# Fitting a minibinder to a response regulator receiver domain

An exposed phenylalanine, set on a helix among acidic side chains, is the most distinctive residue of this site. The target is a response regulator receiver domain-containing protein from Chitinophagaceae, and the binder was a 75-residue miniprotein that faced it with two helices.

Target sequence: MISKHTILYAEDDIDDVFMVKEAFEKHDHIEVVHAFNGWEALQILNKMHSNDVLPCLLILDINMPVMDGKEALAKVRNNQHLKSIPIVLFSTSNSISDQFFAQQWSVELITKPLNYNDLEGIAREFVSRCNFEINQLKQST

Starting binder: SLLRAIIEALKRIIKIARDSGDRELSDRLMYLLLQVKNYERAGSTDRAEYDRMVREFAELYNEVAERYGEALAQQ

Folding the sequences together gives this model.
Amino acid sequence: MISKHTILYAEDDIDDVFMVKEAFEKHDHIEVVHAFNGWEALQILNKMHSNDVLPCLLILDINMPVMDGKEALAKVRNNQHLKSIPIVLFSTSNSISDQFFAQQWSVELITKPLNYNDLEGIAREFVSRCNFEINQLKQST
Amino acid sequence: SLLRAIIEALKRIIKIARDSGDRELSDRLMYLLLQVKNYERAGSTDRAEYDRMVREFAELYNEVAERYGEALAQQ
């Protein structure tokens, strides 16, 4: 119970933010941190990195104002300090172009809406993609 | 709109049920929220589904009011 992990969720639809955060209420060891768009997500990532921590998962909606999820993904992957963060794209669209983009960057695309009957299904979808060891590798050297 | 008002009310009463430890009720409320949000997002015009969701909301709201009326009145 001492360590907490962070999932960073970039999303402009506050109803979706509410639902994802509620899905994790049972997961005391996980904190869901919200960014309104890709630009805010990058600011949060840089701030976390300055404190020697990274999130165990970055969830990016594709369609967001200011900076969308595709641009944010590219910026994270091109940053040597952030590139190890697991990323999932989370979108209302399952277009061929979005699937192709996800494949090109070796990230998974999860389509909204999630067809789960309960909150645990939503949480399980994202928890399985977390790297809970992400901050421990920095300490081995 | 009525669906937007239902979504906002659901968020509030979900928190009441969660804060009270009523997991079974909070799960039912969350499932309805997901259905209403998906209906709104799709721009659906399915009247039967709309009427069903409104009816279920009224039933669940009354259930929250019966169990947690004081918490509900604080809003």
């Amino acid at each position: 119970m001492i360590s907490k992990h962070t999932i960073l969720y970039a999303e402009d639809d506050i109803d979706d933010v509410f639902m994802v955060k509620e899905a994790f209420e049972k997961h005391d060891h996980i904190e869901v941190v919200h960014a309104f768009n890709g630009w805010e997500a990058l600011q949060i990532l840089n701030k976390m990195h300055s404190n020697d921590v990274l999130p165990c998962l970055l969830i990016l909606d594709i369609n967001m104002p200011v900076m969308d999820g595709k641009e944010a993904l590219a910026k994270v992957r091109n940053n040597q300090h952030l590139k190890s963060i697991p990323i999932v794209l989370f979108s209302t669209s399952n277009s061929i172009s979005d699937q192709f983009f996800a494949q090109q960057w070796s990230v998974e695309l999860i389509t909204k809406p999630l067809n789960y009957n309960d909150l645990e299904g939503i949480a399980r979808e994202f928890v399985s993609r977390c790297n809970f060891e992400i901050n421990q590798l920095k300490q081995s050297t | 709109s009525l669906l937007r008002a239902i979504i906002e009310a659901l968020k509030r009463i979900i928190k009441i049920a969660r804060d009270s430890g009523d997991r079974e009720l909070s799960d039912r409320l969350m499932y309805l929220l997901l259905q209403v949000k998906n209906y709104e997002r799709a721009g659906s015009t399915d009247r039967a589904e709309y009427d069903r969701m409104v009816r279920e909301f009224a039933e669940l709201y009354n259930e929250v009011a019966e169990r947690y009326g004081e918490a509900l009145a604080q809003q």

Every structure and effect on binding here was computed, and none was measured. Each trial was built on and compared with the best design up to that point, called the reference.

## 1. Y31R

Predicted binding improved under Y31R. On binder helix 2, Tyr31 had rested against target Asn117, whereas arginine lay against target Tyr116. Its flat, charged tip may suit that aromatic ring. The substitution was kept.

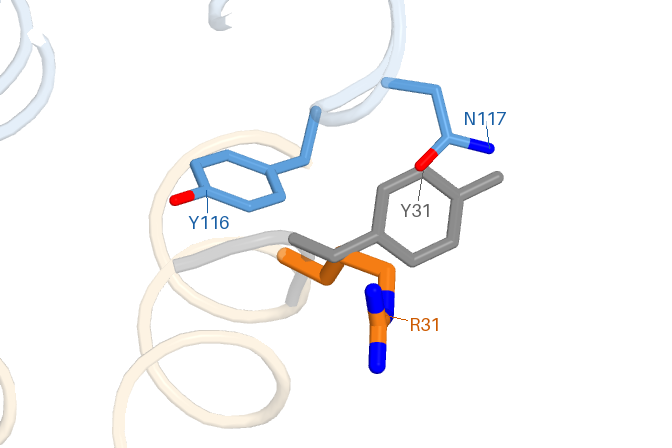
Y31R near target Tyr116 and Asn117, with the old side chain gray, the new one orange and target residues blue. These views use one predicted model apiece and draw its polar contacts as dashes; only those that persist from model to model count as bonds in the text.

## 2. R4E and I7T

The binder carrying R4E and I7T fell far short of the reference in predicted binding. On helix 1, Arg4 had formed a salt bridge with target Asp15, which Ile7 only grazed. No reliable pose emerged. Charge repulsion from Asp15 is a plausible cause, though the polar threonine may have contributed.

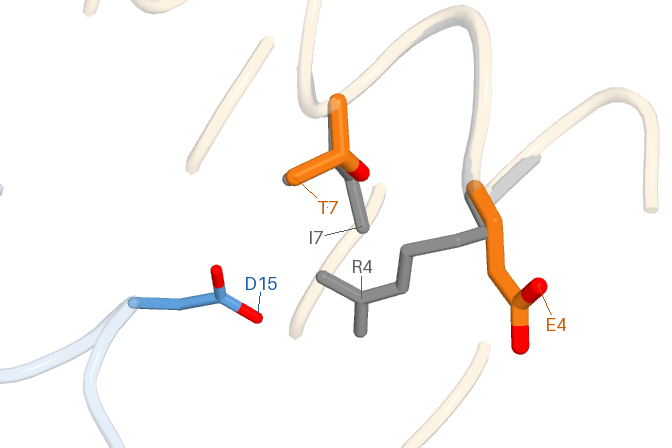
R4E and I7T overlaid on the earlier pose, beside target Asp15.

## 3. I7L and L33F

With I7L and L33F, modelled association was favored over the reference. Leu7 still only brushed target Asp15. On helix 2, Leu33 had touched target Phe18 and Met19, while Phe33 met Asp15 and Phe18. Binder Met30 and Lys37 also lost contact with Met19. Pairing two aromatic rings may explain the gain, but neither substitution was tested alone. Both were carried forward.

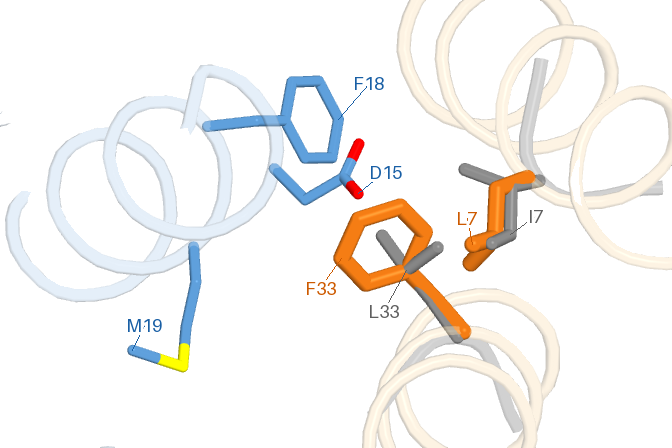
L33F and I7L with target Asp15, Phe18 and Met19.

## 4. R23L and M30I

After R23L and M30I, both on helix 2, the binder was predicted to bind much more loosely. Leu23 removed a positive charge near target Lys26. Met30 had lain against target Glu22 and Tyr116, but the branched isoleucine met Met19 and Leu119 instead. Binder Asp27 lost its hydrogen bond and packing with Tyr116, which may have outweighed new polar contacts from helix 1 to Glu22.

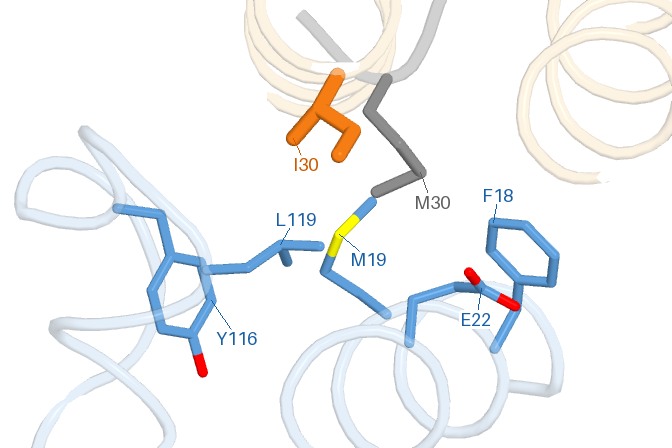
M30I among target Phe18, Met19, Glu22, Tyr116 and Leu119.

## 5. R18W and R41M

R18W and R41M made the binder far inferior to the reference in computed binding. Arg18 on helix 1 had paired with target Glu22 and Glu25, and Arg41 on helix 2 with target Asp13 and Asp16. The variant could not be placed with confidence, perhaps because neutral side chains left both ends of the acidic stretch short of partners.

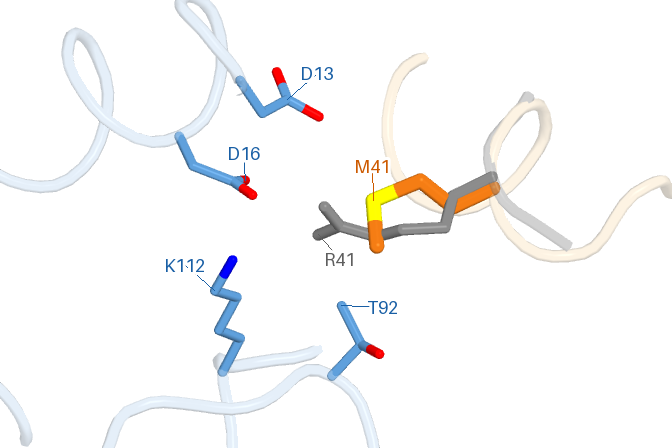
R41M overlaid on the earlier pose, near target Asp13, Asp16, Thr92 and Lys112.

## 6. R23M

Predicted binding was preserved under R23M. Binder Arg23 had sat near the like charge of target Lys26, and methionine found no lasting contact. That repulsion apparently mattered little, which hints that M30I was the costlier change in trial 4. The reference kept Arg23.

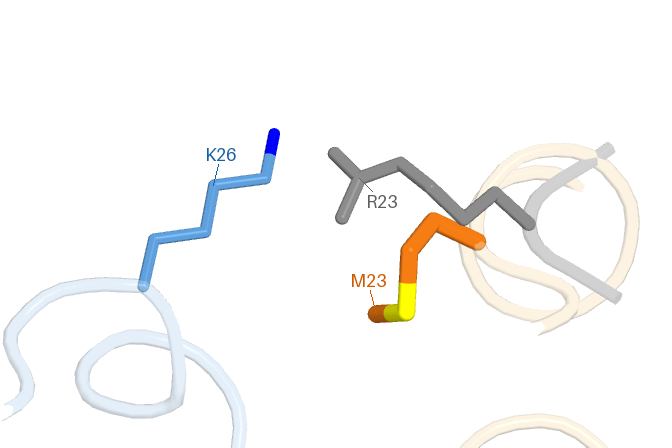
R23M beside target Lys26.

## 7. K11R and L34F

The binder carrying K11R and L34F outperformed the reference in predicted binding. On helix 1, Arg11 retained lysine's salt bridge to target Asp15 and contact with Phe18, and also reached target Ile14.

On helix 2, Leu34 had touched target Met19, Leu114 and Asn115. Phe34 held those and added Pro113, Tyr116 and Leu119, suggesting that the ring better filled this largely nonpolar patch. Binder Leu7 also settled against Asp15. The credit could not be divided, and both substitutions entered the reference.

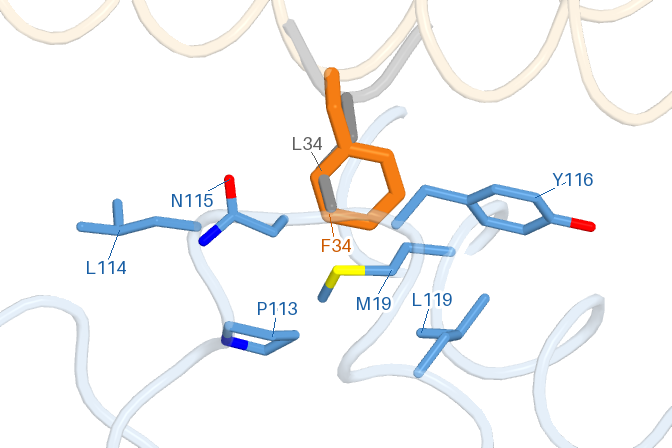
L34F with target Met19, Pro113, Leu114, Asn115, Tyr116 and Leu119.

## 8. R18Y

With R18Y, modelled association was strongly disfavored relative to the reference. Binder Arg18 had formed a salt bridge with target Glu22 and leaned on Glu25, and the tyrosine variant had no dependable pose. This single change showed the position's importance, probably because a neutral ring cannot replace a long cation beside two glutamates.

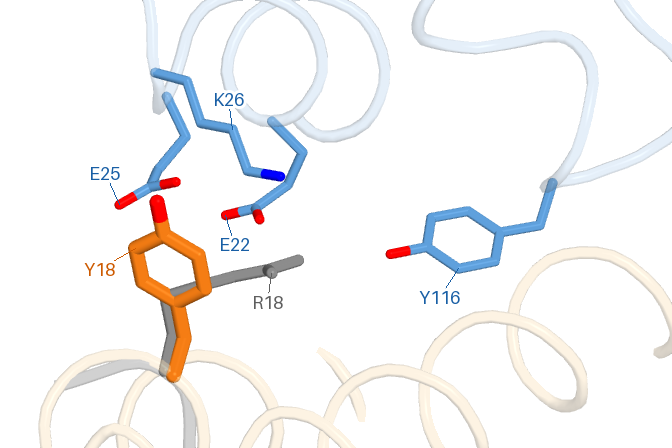
R18Y overlaid on the earlier pose, near target Glu22, Glu25, Lys26 and Tyr116.

## 9. F34W and N38S

After F34W and N38S, much looser binding was expected. Of Phe34's target partners, tryptophan retained only Met19 and Tyr116. One turn along helix 2, serine lost Asn38's hydrogen bond to the backbone of target Leu114, and binder Asp27 also let go of Tyr116. The indole may have been too bulky, the serine too short, or both.

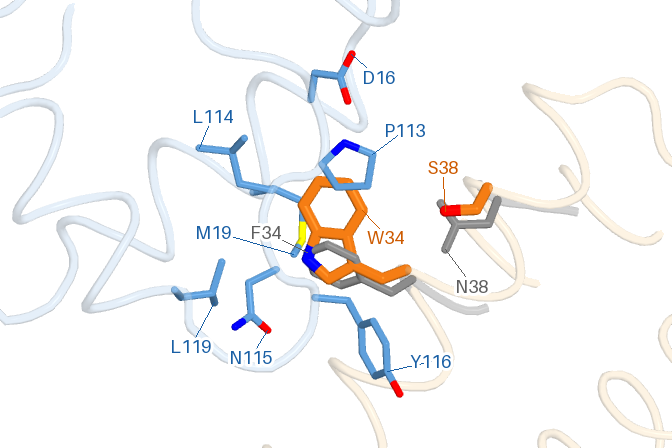
F34W and N38S with target residues including Met19, Leu114 and Tyr116.

## 10. R31E and E40I

R31E and E40I left the binder inferior to the reference in computed binding. Glu31 still touched target Tyr116, and Ile40 on helix 2 removed a like charge near target Asp15 without making a stable contact. However, binder Lys37 lost its salt bridge to Asp15, and Arg41 its bridge to target Asp13. Those indirect losses may explain the decline.

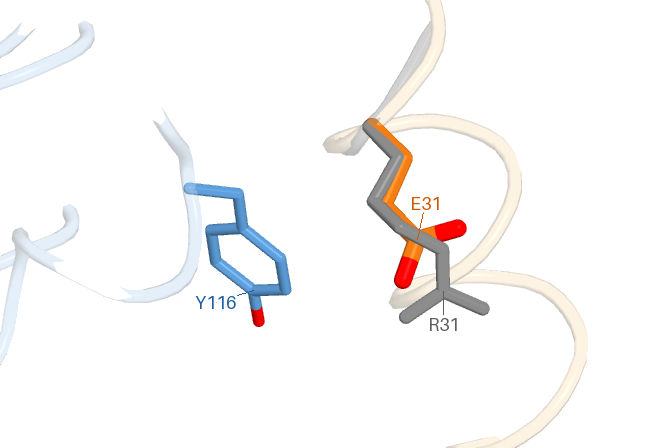
R31E beside target Tyr116.

## 11. F33L and F34M

Predicted binding was impaired under F33L and F34M. Binder Leu33 kept target Phe18 and traded Asp15 for Met19, while Met34 lacked the ring's contacts with target Leu114 and Leu119. Nonpolar character alone seemed insufficient at this pair of positions, where aromatic shape may matter too.

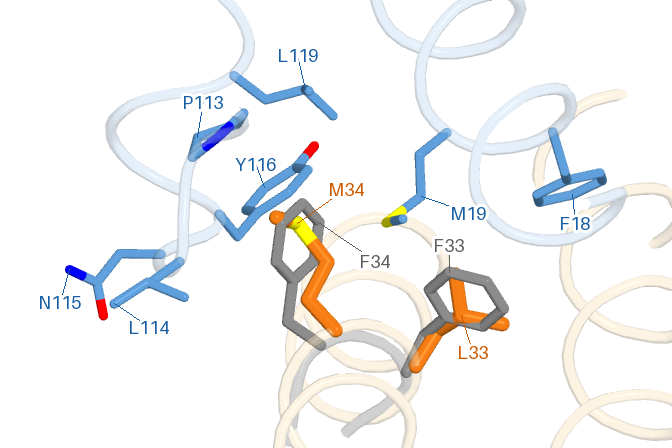
F34M and F33L with target residues including Phe18, Met19, Leu114 and Leu119.

## 12. F33A and K37Y

The binder carrying F33A and K37Y badly underperformed the reference in predicted binding. Phe33 had covered target Asp15 and Phe18, and Lys37 on helix 2 had bridged target Asp13 and Asp15. No trustworthy pose was found. Removing a ring and a complementary charge together presumably stripped too much from the centre of the interface.

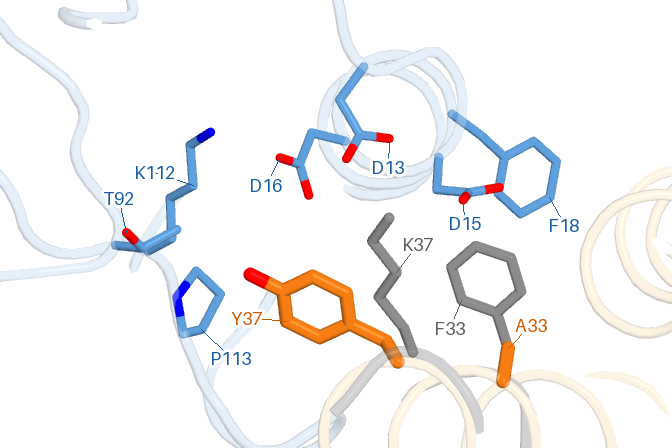
K37Y and F33A overlaid on the earlier pose, near target Asp13, Asp15, Asp16 and Phe18.

## 13. L7N and R11F

With L7N and R11F, modelled association was far less favorable than for the reference. Asn7 replaced packing on target Asp15 with a hydrogen bond. Phe11 still touched target Ile14 and Phe18 but could not keep the salt bridge to Asp15, and binder Lys37 switched from target Asp13 and Asp15 to Asp16. A neutral hydrogen bond was probably poor compensation for the charge pairing lost around Asp15.

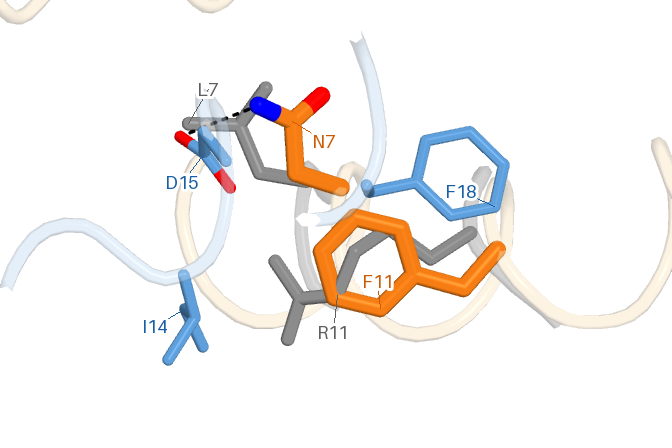
R11F and L7N with target Ile14, Asp15 and Phe18.

## 14. F34R and K37Y

After F34R and K37Y, the binder was predicted to hold on far more weakly. The pose shifted, and Arg34 kept only target Met19 from the patch Phe34 had occupied. Tyr37 hydrogen-bonded to target Asp16 and touched Asp15, Met19 and Tyr116, but lysine's salt bridges were gone, as was binder Asp27's hold on Tyr116. A charge facing the nonpolar patch and a ring facing the acids likely suited neither surface.

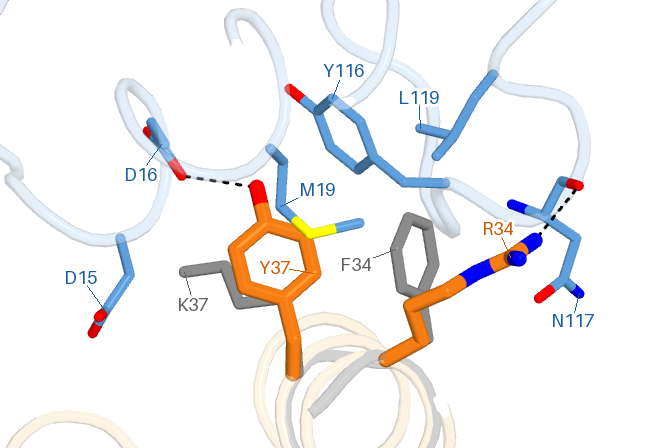
F34R and K37Y, with the old binder overlaid on the new pose, near target Asp15, Asp16, Met19 and Tyr116.

## 15. F34Y

F34Y made the binder inferior to the reference in computed binding. Tyr34 retained target Met19, Leu114, Asn115 and Tyr116 but lost Pro113 and Leu119, and binder Leu7 slipped off target Asp15. Since only a hydroxyl was added, the patch probably lacks room or a good polar partner for it.

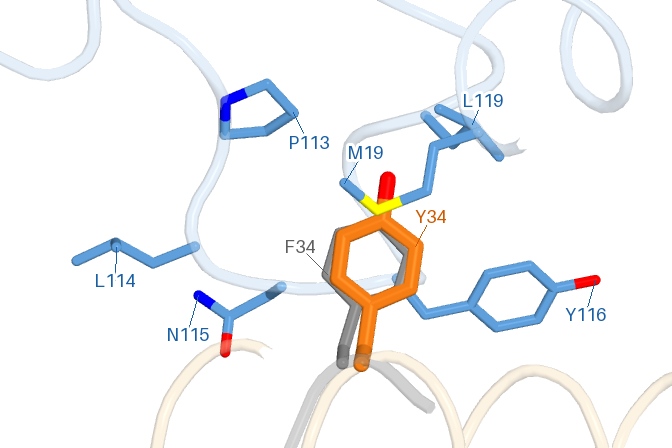
F34Y with target Met19, Pro113, Leu114, Asn115, Tyr116 and Leu119.

## 16. R4N and E40D

Predicted binding was essentially unchanged under R4N and E40D. Neither new side chain stayed in contact, so target Asp15 lost both its salt bridge with binder Arg4 and the nearby like charge of Glu40. These effects may have been small or may have cancelled. The reference was retained.

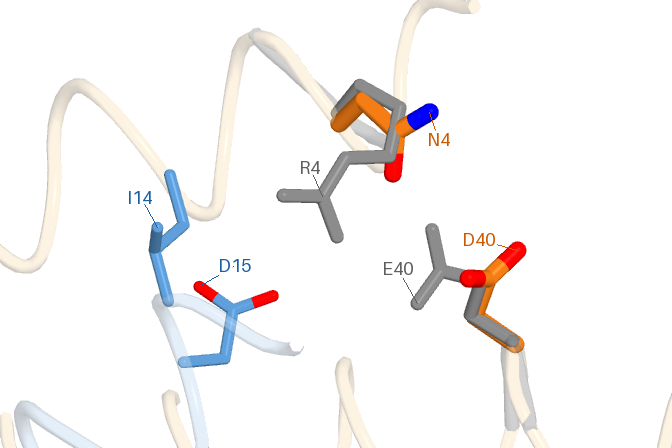
R4N and E40D near target Ile14 and Asp15.

## The resulting design

The best design came from trial 7 and carried I7L, K11R, Y31R, L33F and L34F. Its predicted binding was far better than the starting binder's, and its interface was modelled with confidence.

Final binder: SLLRAILEALRRIIKIARDSGDRELSDRLMRLFFQVKNYERAGSTDRAEYDRMVREFAELYNEVAERYGEALAQQ

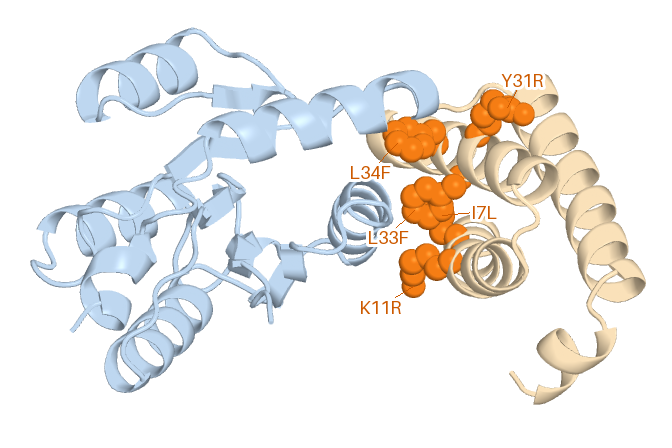
The final complex, with the target pale blue, the binder pale orange and side chains changed from the start as orange spheres.

## What this target wants

The predictions favor an aromatic centre on binder helix 2, with Phe33 against target Phe18, and Phe34 among target Met19, Leu119 and the stretch from Pro113 to Tyr116. Nearby, they favor arginine over tyrosine at binder position 31, where it joins Asp27 and Met30 around target Tyr116. Binder Asn38 adds a hydrogen bond to the backbone of target Leu114.

Around that centre, they favor long, positive side chains facing the target's acids: Arg11 at Asp15, Arg18 at Glu22, Lys37 at Asp13 and Asp15, and Arg41 at Asp13 and Asp16. Of these, only Arg18 was tested alone. Binder position 23 tolerated methionine, and positions 4 and 40 tolerated asparagine and aspartate together.

The predictions argue against swapping the main cations for neutral bulk, or adding a hydroxyl to binder Phe34. Less directly, the paired substitutions warn against tryptophan, methionine or arginine at binder position 34, isoleucine at 30 and an acid at 4.